# Shaping a nanobody against CutA

A tryptophan on a β-strand marks this site on CutA, a divalent-cation tolerance protein from Acidobacteriota. Tyrosines and charged residues on nearby strands, loops and helices complete the surface. All structures and binding effects here come from computer prediction, and none from a laboratory test.

Target sequence: MTDKIVVLVTTSSLRESKKIAKHLVEARLAACVNITQPIQSIYRWQGKVEEQRESLLLIKSTRGLFDAIKAAVSKLHSYATPEIICLPIVDGSAEYLQWVGDSVNQSGEAEAAGG

Starting nanobody: DVQLVESGGGLVQAGGSLRVSCAASGRTSDGGLMGWFRQAPGKEREFVAAIYWSGGSTYYADSVKGRFTISRDSAKNTVYLQMNSLKPEDTAVYYCAANQTRKEVKYDNEDAYDYWGQGTQVTVSS

Numbering is sequential along each chain, not by antibody convention. Mutations are always in the binder, and each design is compared with the reference, the best so far.

## Design 1

Is Y52N/S54G/D114E predicted to compromise binding? No, binding holds about steady, and the reference stays. CDR2 position 52 stops packing on target W45, and 54 stops grazing target Q46. CDR3 position 114 loses its salt bridge to target R15, while binder N109 gains packing on target S78. The lost contacts appear dispensable.

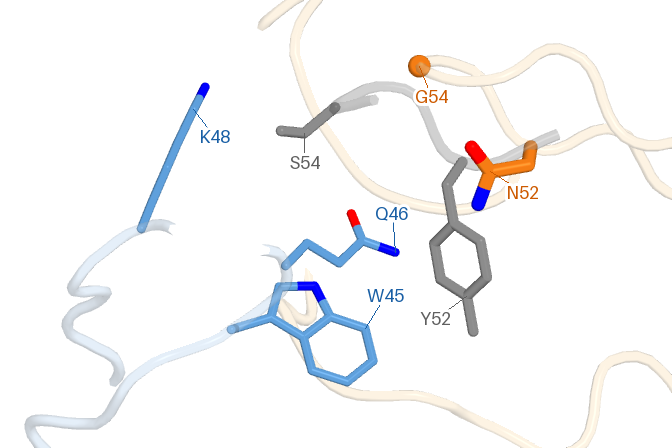
Y52N and S54G near target W45, Q46 and K48, with old side chains gray, new ones orange and the target blue. Each close-up shows one of several predicted models, with close polar atoms joined by dashes; the text counts only contacts that most of the models share.

## Design 2

Can R102V/E104L/D111T, all in CDR3, out-bind the reference? No, it is predicted to fall far short, with no reliable placement on the target. Binder R102 packs on target W45 and salt-bridges target E50, a charge pairing valine cannot make. That may matter, though polar side chains also go at 104 and 111.

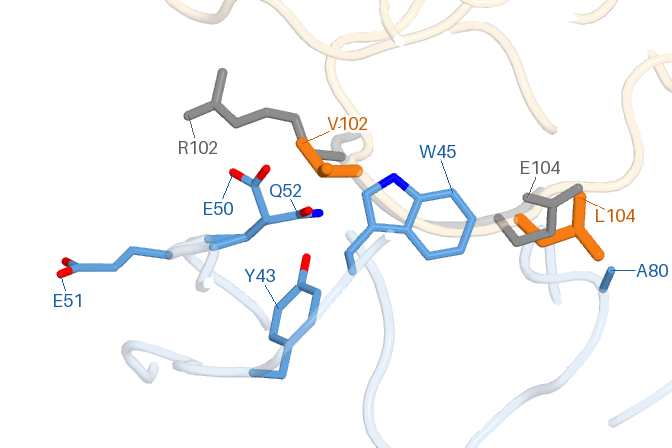
R102V and E104L near target Y43, W45, E50 and A80.

## Design 3

A quick check on R102K/K103R/E104D in CDR3: gain, loss or wash? A predicted gain, and the new reference. Both positive residues keep their salt bridges, 102 to target E50 and 103 to target E54, along with their aromatic packing. The shorter D104 trades packing on target A80 for a hydrogen bond to target W45, and binder S54 gains one to target Q46. These bonds may explain the gain.

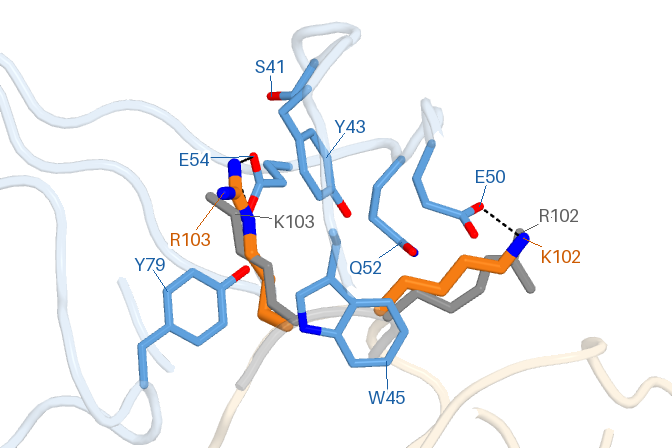
R102K and K103R near target Y43, W45, E50, E54 and Y79.

## Design 4

Is it true that Y52R/D104G/K106R would impair recognition? True, in the prediction. R52 still packs on target W45, but G104 has no side chain to hydrogen-bond it. In CDR3, R106 loses lysine's bond to the target H77 backbone and its packing on target S78 and Y79. Keeping the charge seems insufficient, though the mutations' effects cannot be separated.

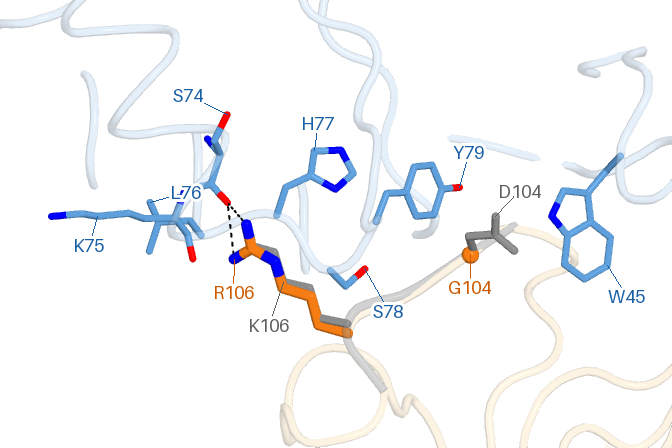
K106R and D104G near target W45, H77, S78 and Y79.

## Design 5

What affinity change is expected for S54T/K106L/A112Q? A large decrease, with no dependable pose. Binder K106 hydrogen-bonds the target backbone at S74, K75 and H77, which leucine's side chain cannot do. Changing S54, bonded to target Q46, or enlarging CDR3's A112 beside target S78 may contribute.

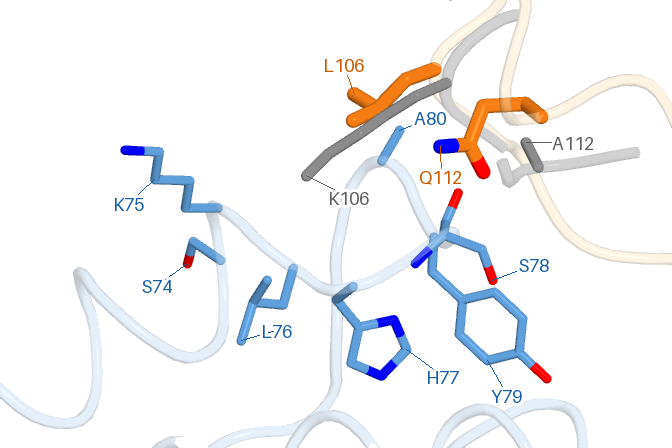
K106L and A112Q near target S74, K75, H77 and S78.

## Design 6

If G55S/T101L were the only difference, would binding stay the same? No, it is predicted to increase, and this becomes the reference. In CDR2, S55 hydrogen-bonds target Q46, taking over from binder S54. In CDR3, position 101 shifts its packing from target Y79 to S12. Either the added hydroxyl or the larger nonpolar side chain could help.

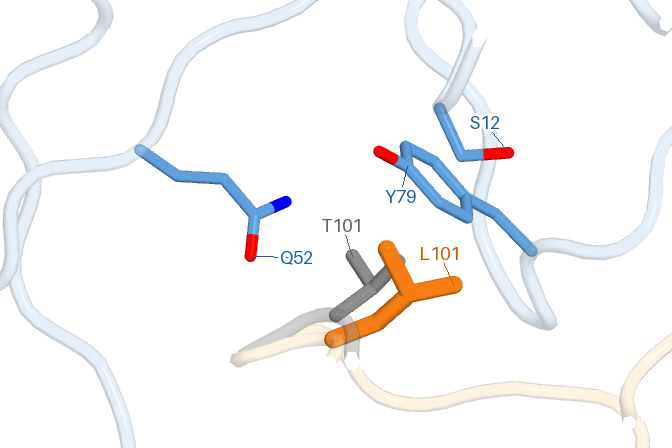
T101L near target S12, Q52 and Y79.

## Design 7

Does S54N/D104I compromise binding? Yes, severely, in the prediction. I104 packs on target W45 and keeps the backbone bond to target A80, but loses aspartate's hydrogen bond to the tryptophan. N54 bonds to target Q46 as binder S55 loses its own bonds there. Nonpolar packing seems a poor substitute at 104.

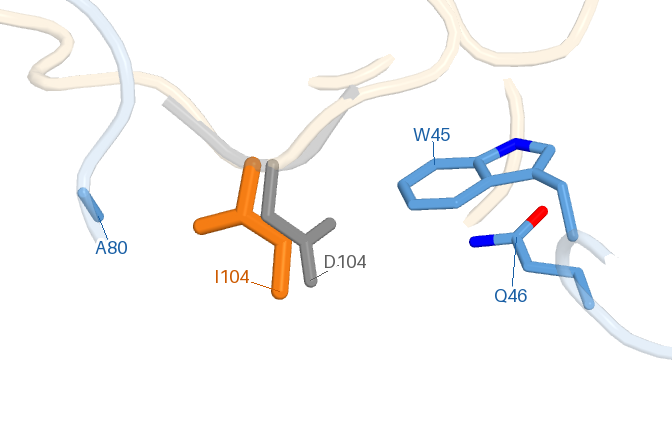
D104I near target W45, Q46 and A80.

## Design 8

Can N99S/D104E bind better than the reference? No, it is predicted to bind worse. CDR3 position 99 makes no lasting target contact either way. E104 keeps the charge and the backbone bond to target A80, yet loses the bond to target W45. Aspartate's shorter reach probably suits that spot.

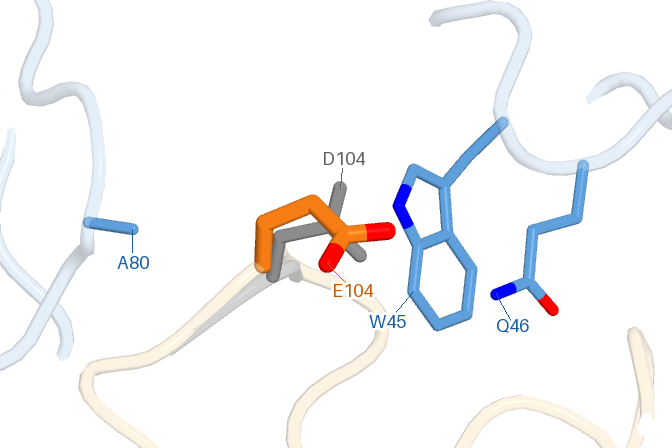
D104E near target W45, Q46 and A80.

## Design 9

Is K106D/D111Q a gain, a loss or a wash? A predicted loss. D106 retains the backbone pairing with target S78 but drops the bonds to target S74 and H77, plausibly because a carboxylate cannot donate to backbone carbonyls. Q111, like the aspartate, only brushes the target.

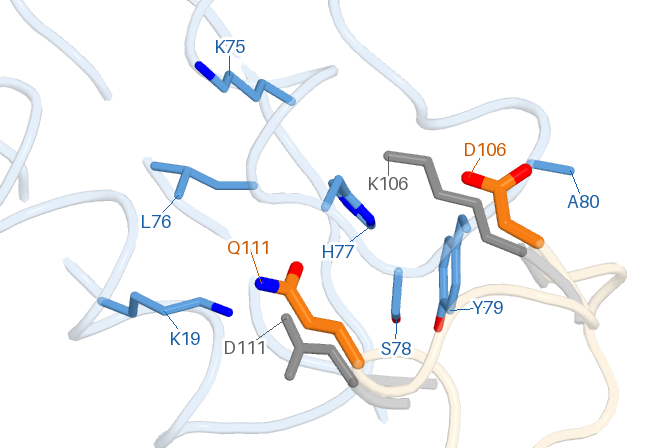
K106D and D111Q near target K19, H77 and S78.

## Design 10

Would S54A/R103N/K106F impair recognition? Yes, the prediction is far worse and finds no convincing pose. Binder S54 only grazes the target, so the likelier causes are losing the R103 salt bridge to target E54 and the K106 amine that bonds to the target backbone.

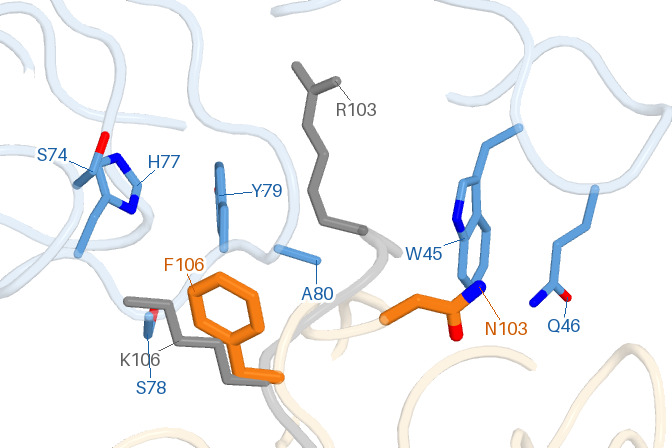
K106F and R103N laid onto the reference pose, near target W45, H77, S78 and Y79.

## Design 11

How is affinity expected to change with S55Y/R103G/K106E? It drops sharply, and the placement is unreliable. Tyrosine adds bulk beside target Q46, glycine removes the side chain that packs on target Y43 and Y79 and pairs with E54, and glutamate reverses the charge at 106. Any could contribute.

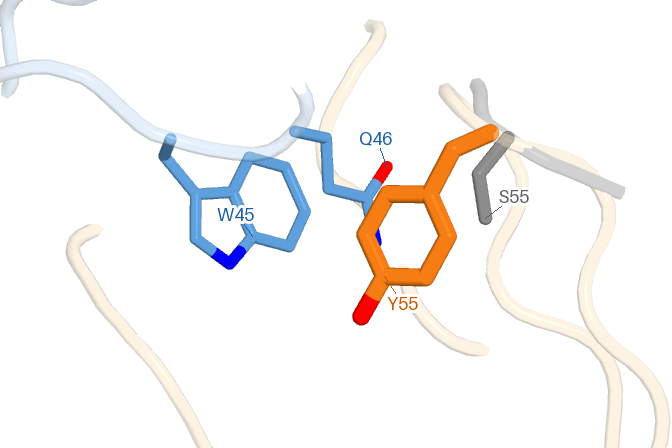
S55Y laid onto the reference pose, near target W45 and Q46.

## Design 12

With only K102Q/R103N/K106P changed, would binding stay the same? No, it is predicted to fall steeply, without a credible pose. Neutral amides cannot form salt bridges to target E50 and E54, and proline removes both the amine and the backbone NH at 106.

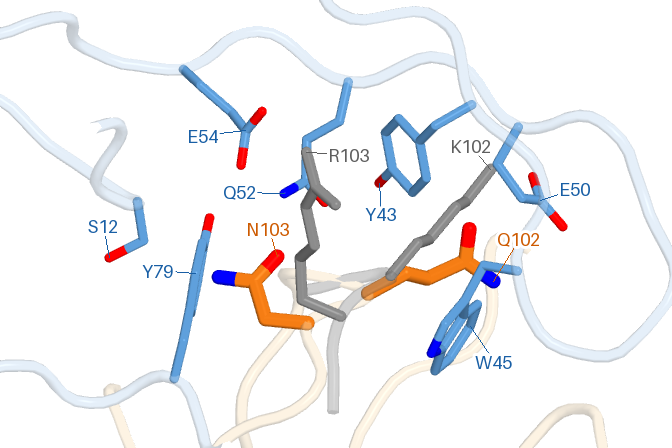
R103N and K102Q laid onto the reference pose, near target Y43, E50 and E54.

## Design 13

Does G31I/D111F/D114Q compromise binding? No, it is predicted to strengthen it, and becomes the reference. Where D111 merely skims the target, F111 packs on target helix residues R15, E16 and K19, and its backbone bonds to target S12. Neither I31 in CDR1 nor Q114 makes steady contact, so the ring lying against those side chains is the likeliest cause. The gain comes although binder Y52 and S55 lose interactions and binder framework R45 nears the like-charged target R15.

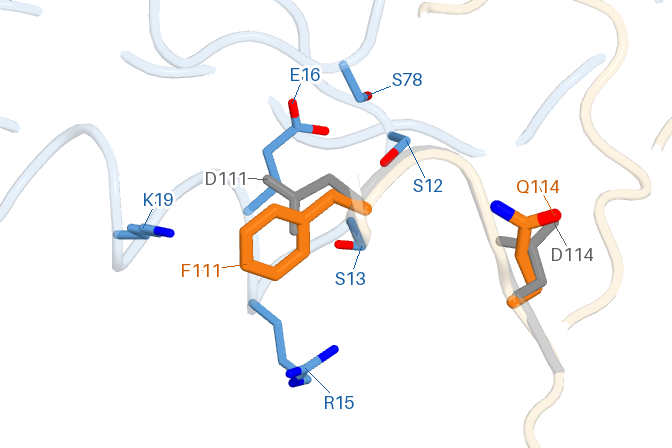
D111F and D114Q, with the old binder laid onto the new pose, near target S12, R15, E16 and K19.

## Design 14

Can L101Q/F111N out-bind the reference? No, it is predicted to fall far short. Q101 gains hydrogen bonds to the target S12 and R53 backbone, and N111 to that of target L76. However, the helix packing disappears, as does binder N109's contact with target L76 and S78. The new polar bonds apparently do not compensate.

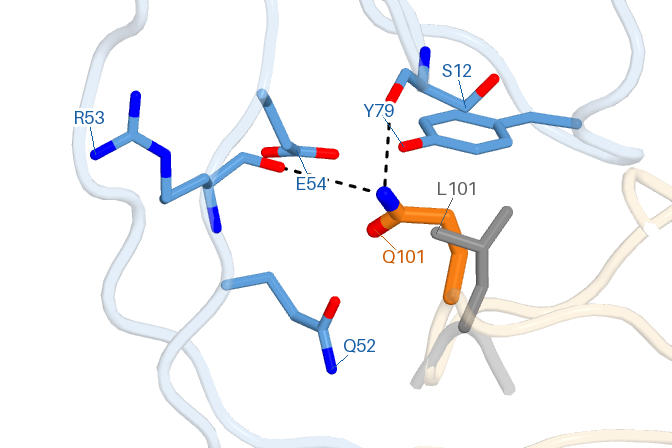
L101Q near target S12, Q52, R53 and Y79.

## Design 15

Gain, loss or wash for D30S/S54E/Q100A? A predicted wash, so the reference stays. Positions 30 in CDR1 and 54 in CDR2 lack steady target contacts before and after, and CDR3 position 100 only grazes target Q52. Such peripheral positions seem tolerant.

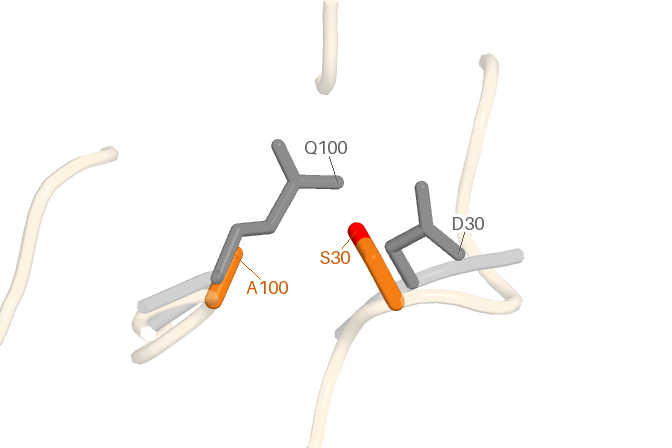
Q100A and D30S, with no target residue close enough to draw.

## Design 16

Is it true that K102V/D104P would impair recognition? True, and greatly, in the prediction. V102 keeps a backbone bond to target Y43 but loses the salt bridge to target E50 and the packing on target W45. P104 packs on that tryptophan without hydrogen-bonding it. Both losses probably matter.

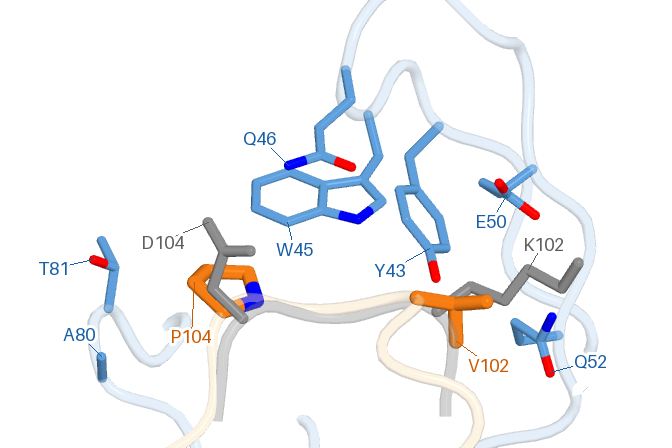
K102V and D104P near target Y43, W45, E50 and A80.

## What this target wants

Design 13 is the best overall, carrying the mutations of designs 3, 6 and 13. It is predicted to bind far better than the start, with moderate confidence in its interface.

Final sequence: DVQLVESGGGLVQAGGSLRVSCAASGRTSDIGLMGWFRQAPGKEREFVAAIYWSSGSTYYADSVKGRFTISRDSAKNTVYLQMNSLKPEDTAVYYCAANQLKRDVKYDNEFAYQYWGQGTQVTVSS

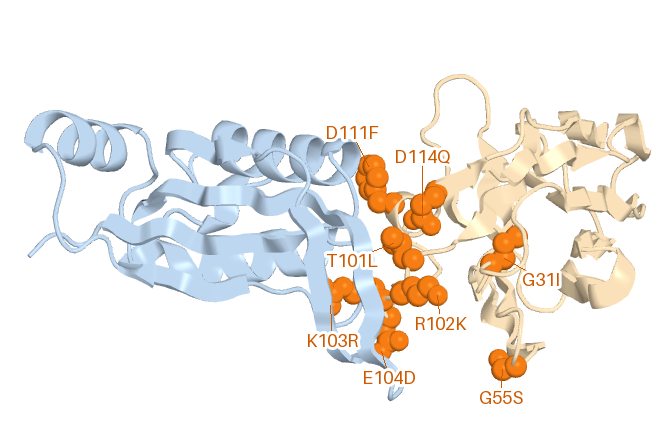
The final complex, with the target pale blue, the binder pale orange and side chains that differ from the start as orange spheres.

The predictions favor an interface carried by CDR3. Long positive side chains suit 102 and 103, pairing with target E50 and E54 while lying against the target's aromatic rings. Aspartate suits 104, where it hydrogen-bonds target W45, and lysine suits 106, where it reaches the target backbone at S74 and H77. The best design also packs leucine at 101 on target S12 and phenylalanine at 111 on the target helix, while N109 bonds to the target backbone at L76 and H77.

The predictions disfavor neutralizing 102 or 103, replacing D104 or K106 even with the same charge, and making 101 and 111 polar together. Positions 30, 54, 100 and 114 look more forgiving. Since mutations come in groups, each single-position preference remains an inference.